Mutating a minibinder against a Lactobacillales transcription regulator

The target is a transcription regulator from Lactobacillales, possibly a single domain of it.

Target sequence: MNLTEKRQKVIHALSNTTRLNVLEALREKEMTVTELLNETKSGQSNLSQHLSCLRDCGLITSRKEGKYIYYSLTTPELNHLLEVIDATVDSMHWSPTEDIHCDTYIN

Starting binder sequence: SLEEWYRRSQENPSEAYRQGDEILDDGALEAGRRIRRRALAGDERAARLLRRIAELAGMEMPETEEDFIQFVLELQVQMESAKRRLAAQ

This is the structural model for those sequences.
Amino acid sequence: MNLTEKRQKVIHALSNTTRLNVLEALREKEMTVTELLNETKSGQSNLSQHLSCLRDCGLITSRKEGKYIYYSLTTPELNHLLEVIDATVDSMHWSPTEDIHCDTYIN
Amino acid sequence: SLEEWYRRSQENPSEAYRQGDEILDDGALEAGRRIRRRALAGDERAARLLRRIAELAGMEMPETEEDFIQFVLELQVQMESAKRRLAAQ
């Protein structure tokens, strides 16, 4: 894949509420699937689907320690990316009452 | 068997996807609990099935219910990854 295609994969992986919640949960520490299930309030099938997407795209990685599998952000640069996204949203000064209608895709 | 399913997934991904989806649907945790209960009761076929699944998935055999929950969920993550690879073909 070229850079543009890789860029699109990363952006696609970020474009989902459940996947963003998973990434946010992992900013502070690594977590097991059970911890992520509790933190994100997702159904088990829904969470497994999104974890596979995030891992296949390379945004999260897993490691085995004993009988547990721990998920973590693949690189600290993802933490920085999320910070920049948040700062960008803050700088847009969206009105609390305005509806934003730019998203044509279903989560 | 899951070993046979895995072998066929390398040869016929469309068939493997359909069969994998039937095994690892929303009821996968309950189905897994049933197999685990049989294995703990001495059913050697159930015990061998769980060991083969763990070997194919590269995971250790779970010993507790908590370990088992993570085992099934991680297996489901791997199967979703396989389904995604199939859809890309």

All structures and outcomes here are computed predictions rather than measurements, and real binding may differ.

The first candidate, Q70N, ranks better than the starting design and becomes the incumbent. The starting binder cannot be placed on the target with confidence, so Q70 has no contacts to compare. The new N70, in the binder's fifth helix, hydrogen-bonds to target T34 and rests against target Y68. Asparagine carries the same amide as glutamine on a chain one carbon shorter, which may put it at a better distance from the threonine.

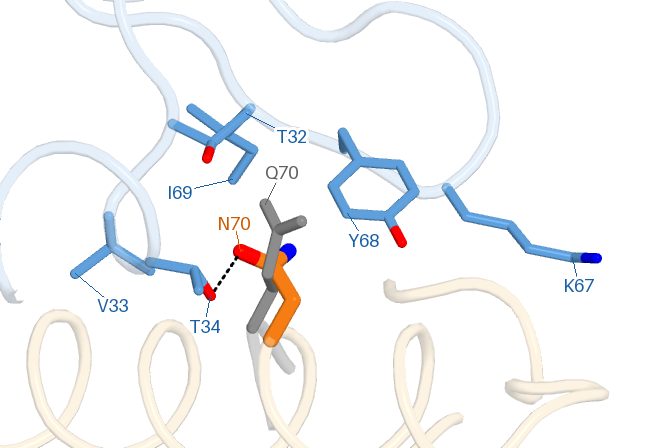
Q70N, with the old side chain in gray, the new one in orange and target residues, including T34 and Y68, in blue. These views use one predicted model apiece and draw its polar contacts as dashes; the description keeps to bonds found in a majority of the models.

G20A/D25N is predicted to bind more tightly, and both mutations are carried forward. Both lie in the binder's second helix. Position 20 has no lasting contact with the target before or after, and the faint touch of D25 on target S45 disappears with asparagine. Elsewhere, binder R84 gains a hydrogen bond to target S52, while binder E74 comes away from target V33. Alanine may steady the helix better than glycine does, but neither mutation can be credited alone.

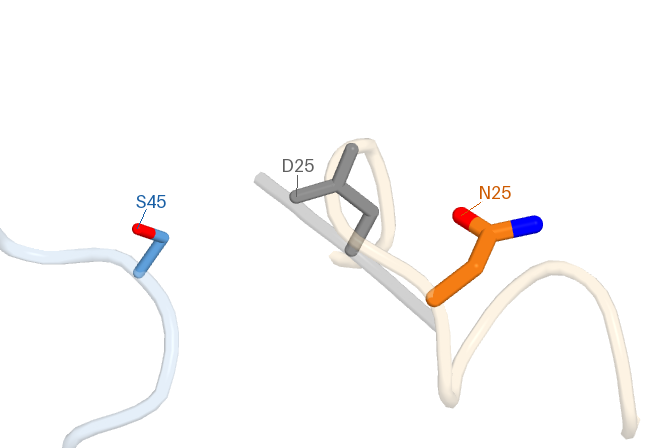
D25N on the binder, near target S45.

With R51E the ranking is about the same, and the incumbent stays. This position in the binder's fourth helix does not engage the target with either side chain, which probably explains why even a charge reversal matters so little. Binder E74 regains its contact with target V33, to no evident benefit.

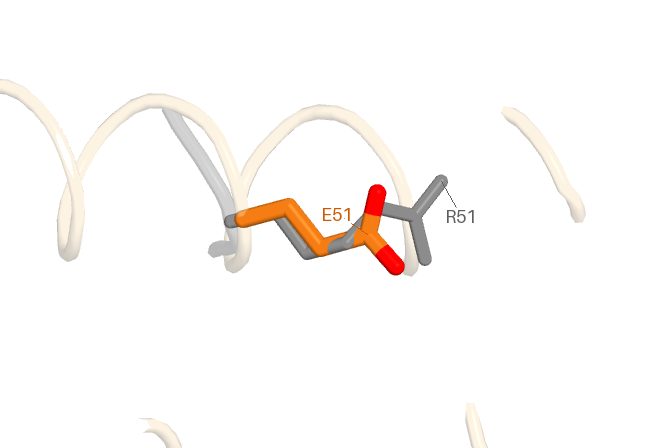
R51E on the binder, with no target residue near enough to draw.

E66W ranks worse and is dropped. In the binder's fifth helix, E66 only grazes target Y68, whereas the tryptophan lies against target T34, as binder N70 now does too. The added packing does not explain the decline, though a bulky ring may be a poor neighbor for the polar pairing at T34.

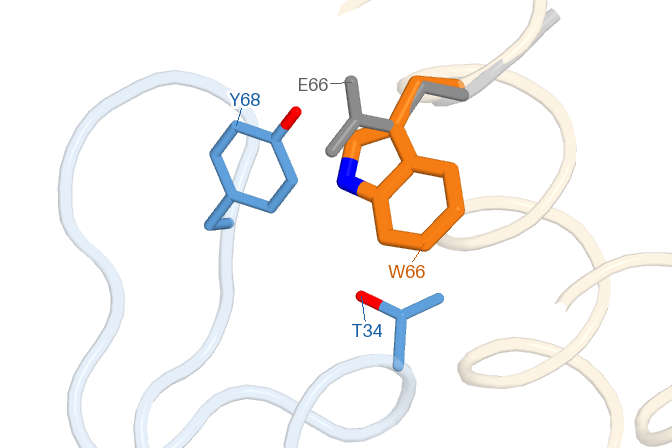
E66W beside target T34 and Y68.

The candidate D67Y/N70D/Q78M is predicted to bind more weakly and is not kept. All three mutations are in the fifth helix. Binder D67 has a salt bridge to target K67 and a hydrogen bond to target Y68, and tyrosine replaces these with simple packing on the same residues. Binder D70 keeps the contacts of the asparagine and adds a hydrogen bond to the backbone of target T34. Binder position 78 trades a marginal contact with target I69 for one with target R55. Losing the polar bonds of D67 is a plausible cost, although binder E60 and E66 pick up similar ones and no single mutation can be blamed.

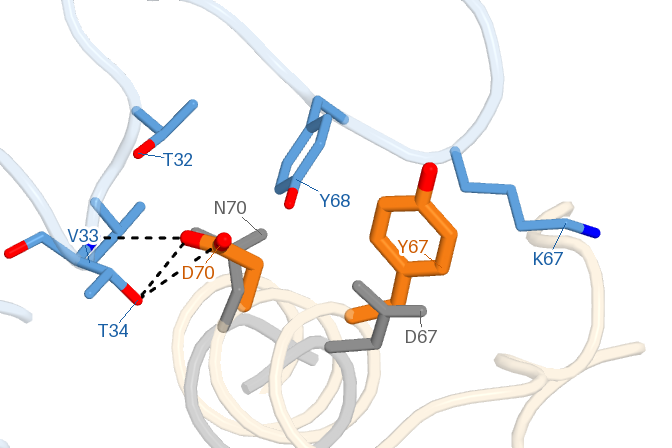
N70D and D67Y, with target residues including T34, K67 and Y68.

E74R ranks far worse, leaving the incumbent in place. From the middle of the fifth helix, binder E74 packs against target I69 and hydrogen-bonds to target Y71. With arginine there, the binder has no reliable placement at all. A carboxylate can accept a hydrogen bond from a tyrosine hydroxyl, a role that arginine fills poorly, and the positive charge may also be unwelcome near target R55.

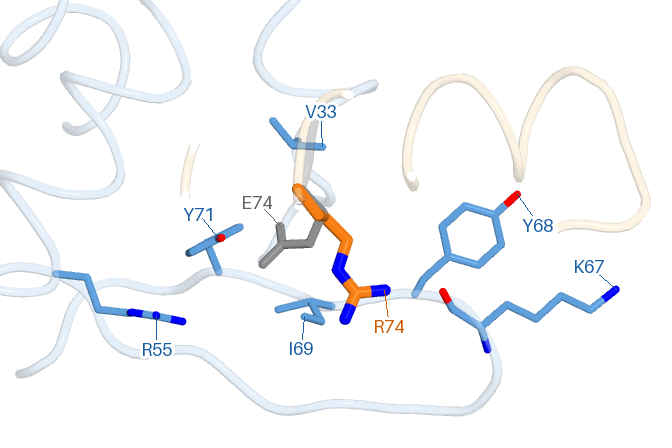
E74R laid onto the incumbent's pose, among target residues including V33, R55, I69 and Y71.

A28G ranks better and gives a new incumbent. Neither residue at this binder loop position holds a contact with the target, but new packing appears elsewhere: binder D26 on target S45, binder E74 on target V33 and binder R84 on target C53. Glycine allows backbone angles that alanine disfavors, so the loop may let the binder settle more closely.

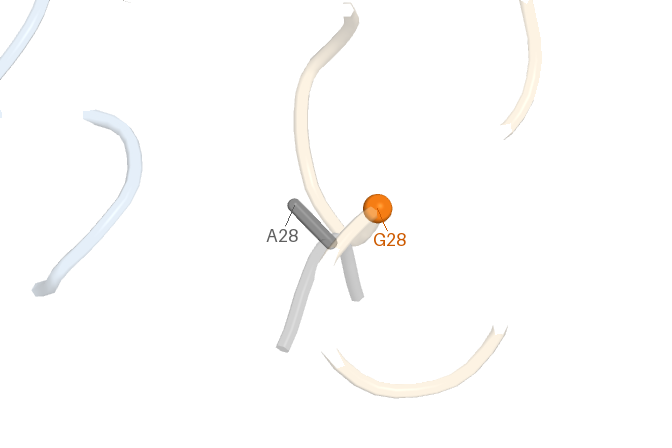
A28G in a binder loop, with no target residue close enough to show.

Predicted binding is far weaker with N70S, so the asparagine stays. Serine still touches target Y68 but loses the hydrogen bond to target T34, and binder E60 parts from target G66. Being polar is apparently not enough here. Serine may be too short to reach the threonine, just as the original glutamine may be too long to fit well.

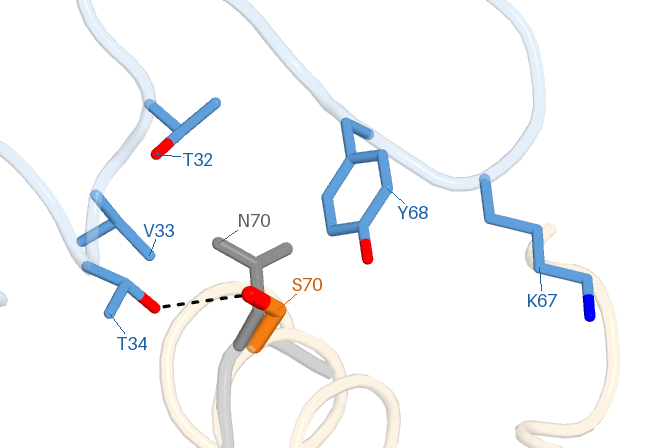
N70S, with target T34, Y68 and their neighbors.

E60H/D67L/R84Y also ranks far worse and is discarded. In a binder loop, E60 lies along target G66 and K67, while histidine instead hydrogen-bonds to target K64. In the fifth helix, leucine packs against target K67 and Y68 but cannot make the hydrogen bond that D67 makes to Y68. Farther along, binder R84 hydrogen-bonds to the side chain and backbone of target S52, touches target C53 and forms a salt bridge with target D56, whereas tyrosine merely brushes D56. That looks like the heaviest loss, but the three effects cannot be separated.

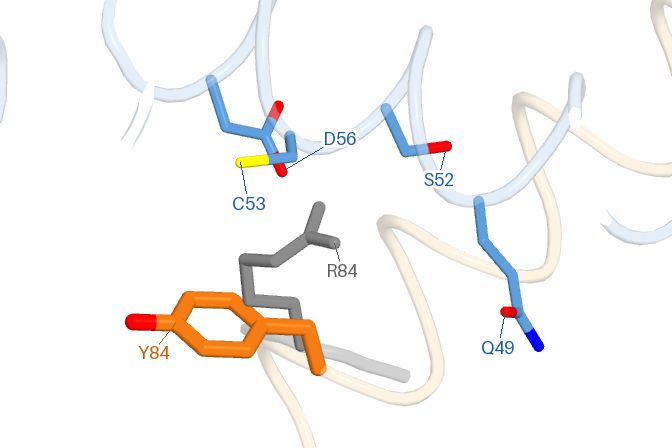
R84Y among target Q49, S52, C53 and D56.

E63L/V77K is expected to bind far more weakly, and the incumbent stands. Binder E63, in the loop before the fifth helix, forms a salt bridge with target K67, and binder V77, within that helix, nestles against target S48, L51 and S52. The candidate cannot be positioned with confidence, so its contacts are unknown. Leucine cannot form the salt bridge, and lysine brings length and charge to a spot that held a small nonpolar group. Either or both could be responsible.

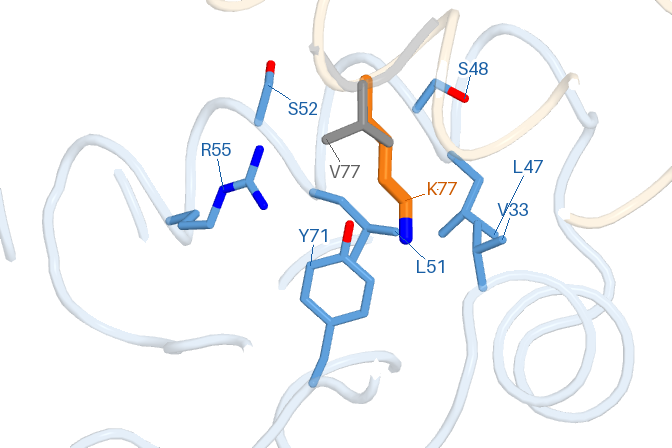
V77K laid onto the incumbent's pose, with target residues including S48, L51 and S52.

S81F leaves the ranking essentially unchanged and is not adopted. Binder S81, in the fifth helix, hydrogen-bonds to target D56, while phenylalanine spreads over target S52, R55 and Y71. Binder E80 gains contact with target S48, but binder L73 loses its backbone hydrogen bond to S48, and target S52 loses packing from binder V77 and a hydrogen bond from binder R84. The ring seems to fit, with gains and losses roughly cancelling.

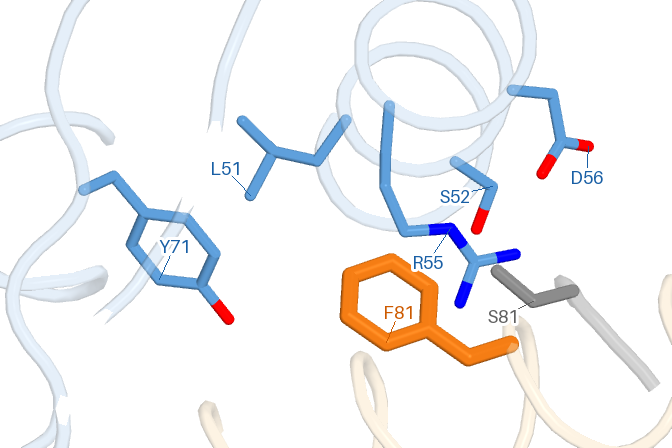
S81F near target L51, S52, R55, D56 and Y71.

D26E ranks better and is carried forward. In the second helix, binder D26 rests on target S45, yet the longer glutamate makes no persistent contact. Elsewhere, binder D67 gains packing against target Y68. The contacts do not clearly account for this improvement, which may be indirect.

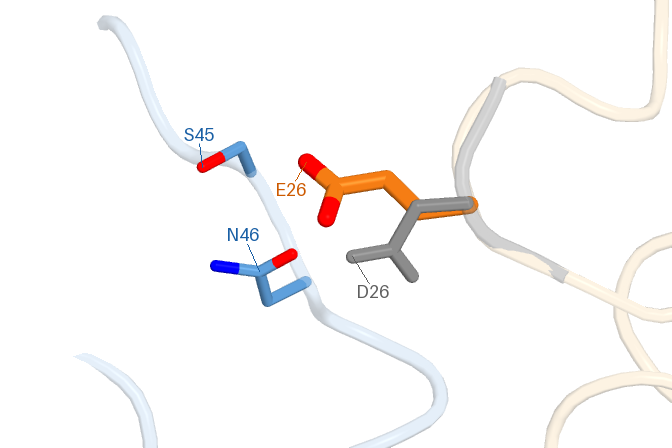
D26E near target S45 and N46.

Q76M is predicted to bind far more weakly, and the incumbent is unchanged. Binder Q76, in the fifth helix, only skims target S48, while methionine packs against target Q44 and S45. Binder L73 gains contact with target L37, and binder D67 gains a salt bridge to target K67. However, D67 loses its packing on target K67 and Y68, and binder E60 leaves target G66. The local gain may come at the price of a shift at the other end of the interface.

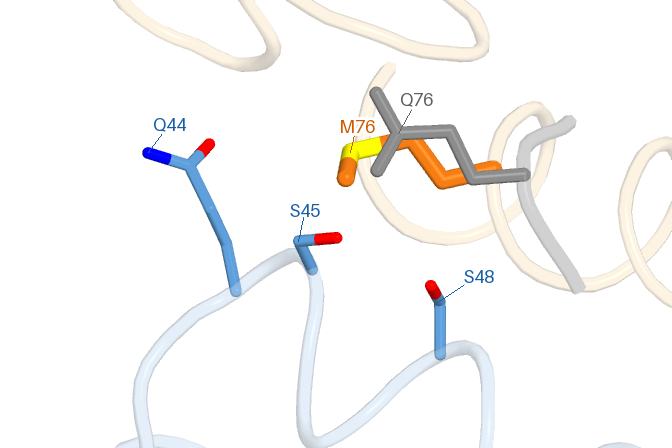
Q76M beside target Q44, S45 and S48.

I23M/I69D/Q76M ranks better, and all three mutations enter the incumbent. Binder position 23, in the second helix, has no sustained target contact in either form. In the fifth helix, binder I69 lightly touches target T34 and the aspartate does not, while M76 exchanges the glutamine's slight contact with target S48 for packing on target Q44. Around them, binder L29 gains a backbone hydrogen bond to target Q44, binder N70 bonds to the backbone of target T34, and binder L73 packs on T34. Some contacts with target S48, L51 and S52 are lost. Since Q76M alone ranks far worse, one or both of its companions probably change how the helix sits, and with it how well methionine is tolerated.

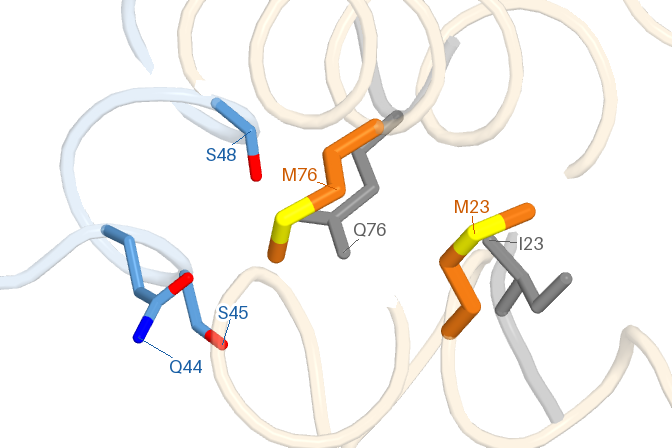
Q76M and I23M, with target Q44, S45 and S48.

E60P ranks about level with the incumbent and is set aside. Glutamate in this binder loop touches target G66 and K67, and proline keeps only K67. Binder D67 gains a salt bridge to that lysine, while binder N70 loses its bond to the backbone of target T34. A negative charge at position 60 therefore seems dispensable.

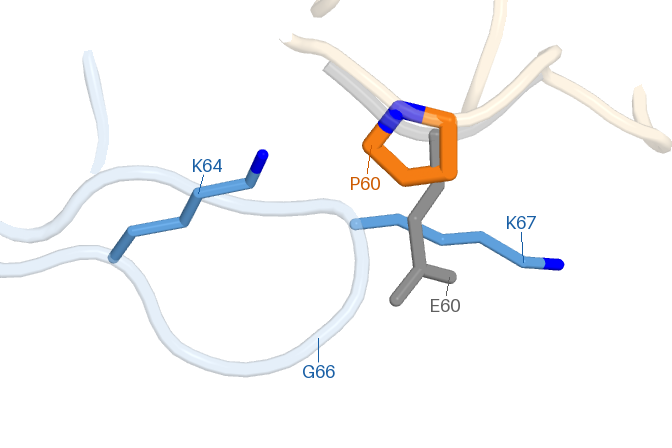
E60P near target K64, G66 and K67.

G28A/M76Q, which restores two starting residues, ranks far worse and is rejected. Binder loop position 28 scarcely reaches target Q44 either way, and position 76 moves from target Q44 to target S48. Binder V77 and R84 gain packing on target L51 and S52 respectively, but binder L73 loses target T34 and L37, and binder E60 loses target K67. The result agrees with the earlier benefit of glycine at 28, though it does not reveal how much the methionine contributes.

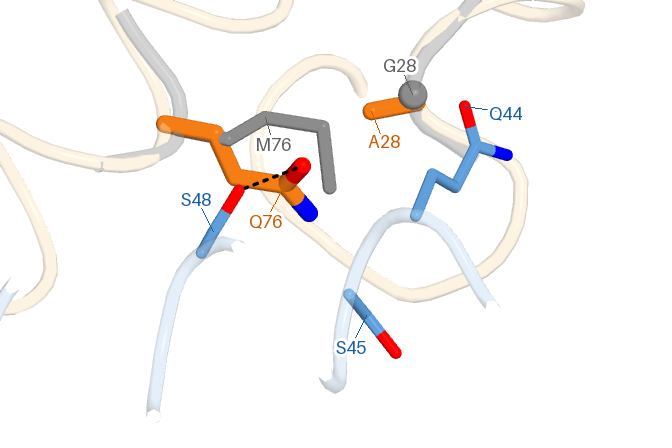
M76Q and G28A, with target Q44, S45 and S48.

The best design overall carries G20A/I23M/D25N/D26E/A28G/I69D/Q70N/Q76M. It ranks far better than the start, and its interface is predicted with confidence.

Its sequence is: SLEEWYRRSQENPSEAYRQADEMLNEGGLEAGRRIRRRALAGDERAARLLRRIAELAGMEMPETEEDFDNFVLELMVQMESAKRRLAAQ

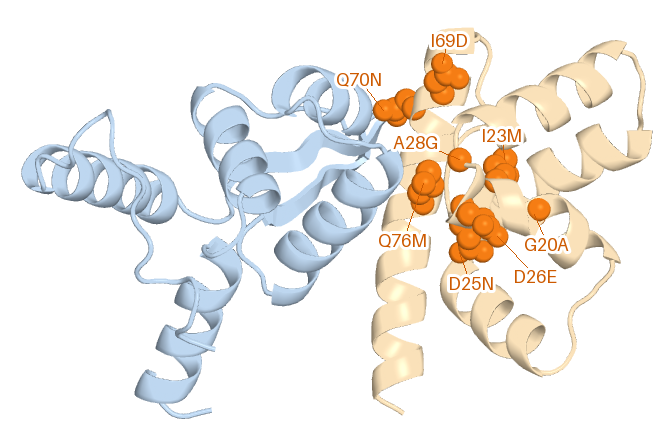
The whole complex, with the target in pale blue, the binder in pale orange and side chains that differ from the start as orange spheres.

Against this target, the predictions favor an interface carried by the binder's fifth helix, with well-matched polar groups around a small nonpolar center. At one end, they favor asparagine at 70 for hydrogen bonding to target T34, with the acidic E63 and D67 facing target K67 and Y68. In the middle, binder E74 hydrogen-bonds to target Y71, the nonpolar L73 covers target V33, T34, L37 and Q44, and the compact V77 sits on target S48 and S52. At the far end, binder R84 supplies a long, positive side chain for target S52 and D56, while position 81 accepts serine or phenylalanine. Binder L29 and M76 meet target Q44, though the methionine is favored only in the company of I23M/I69D. Away from direct contact, glycine at 28 and glutamate at 26 each help.

The predictions disfavor arginine at binder position 74, serine at 70 and tryptophan at 66. They also disfavor combinations that remove the charges at 63, 67 or 84 or put lysine at 77, although those mutations are never seen alone. Extra packing from a larger side chain is not enough by itself to improve predicted binding, particularly when it displaces existing polar contacts.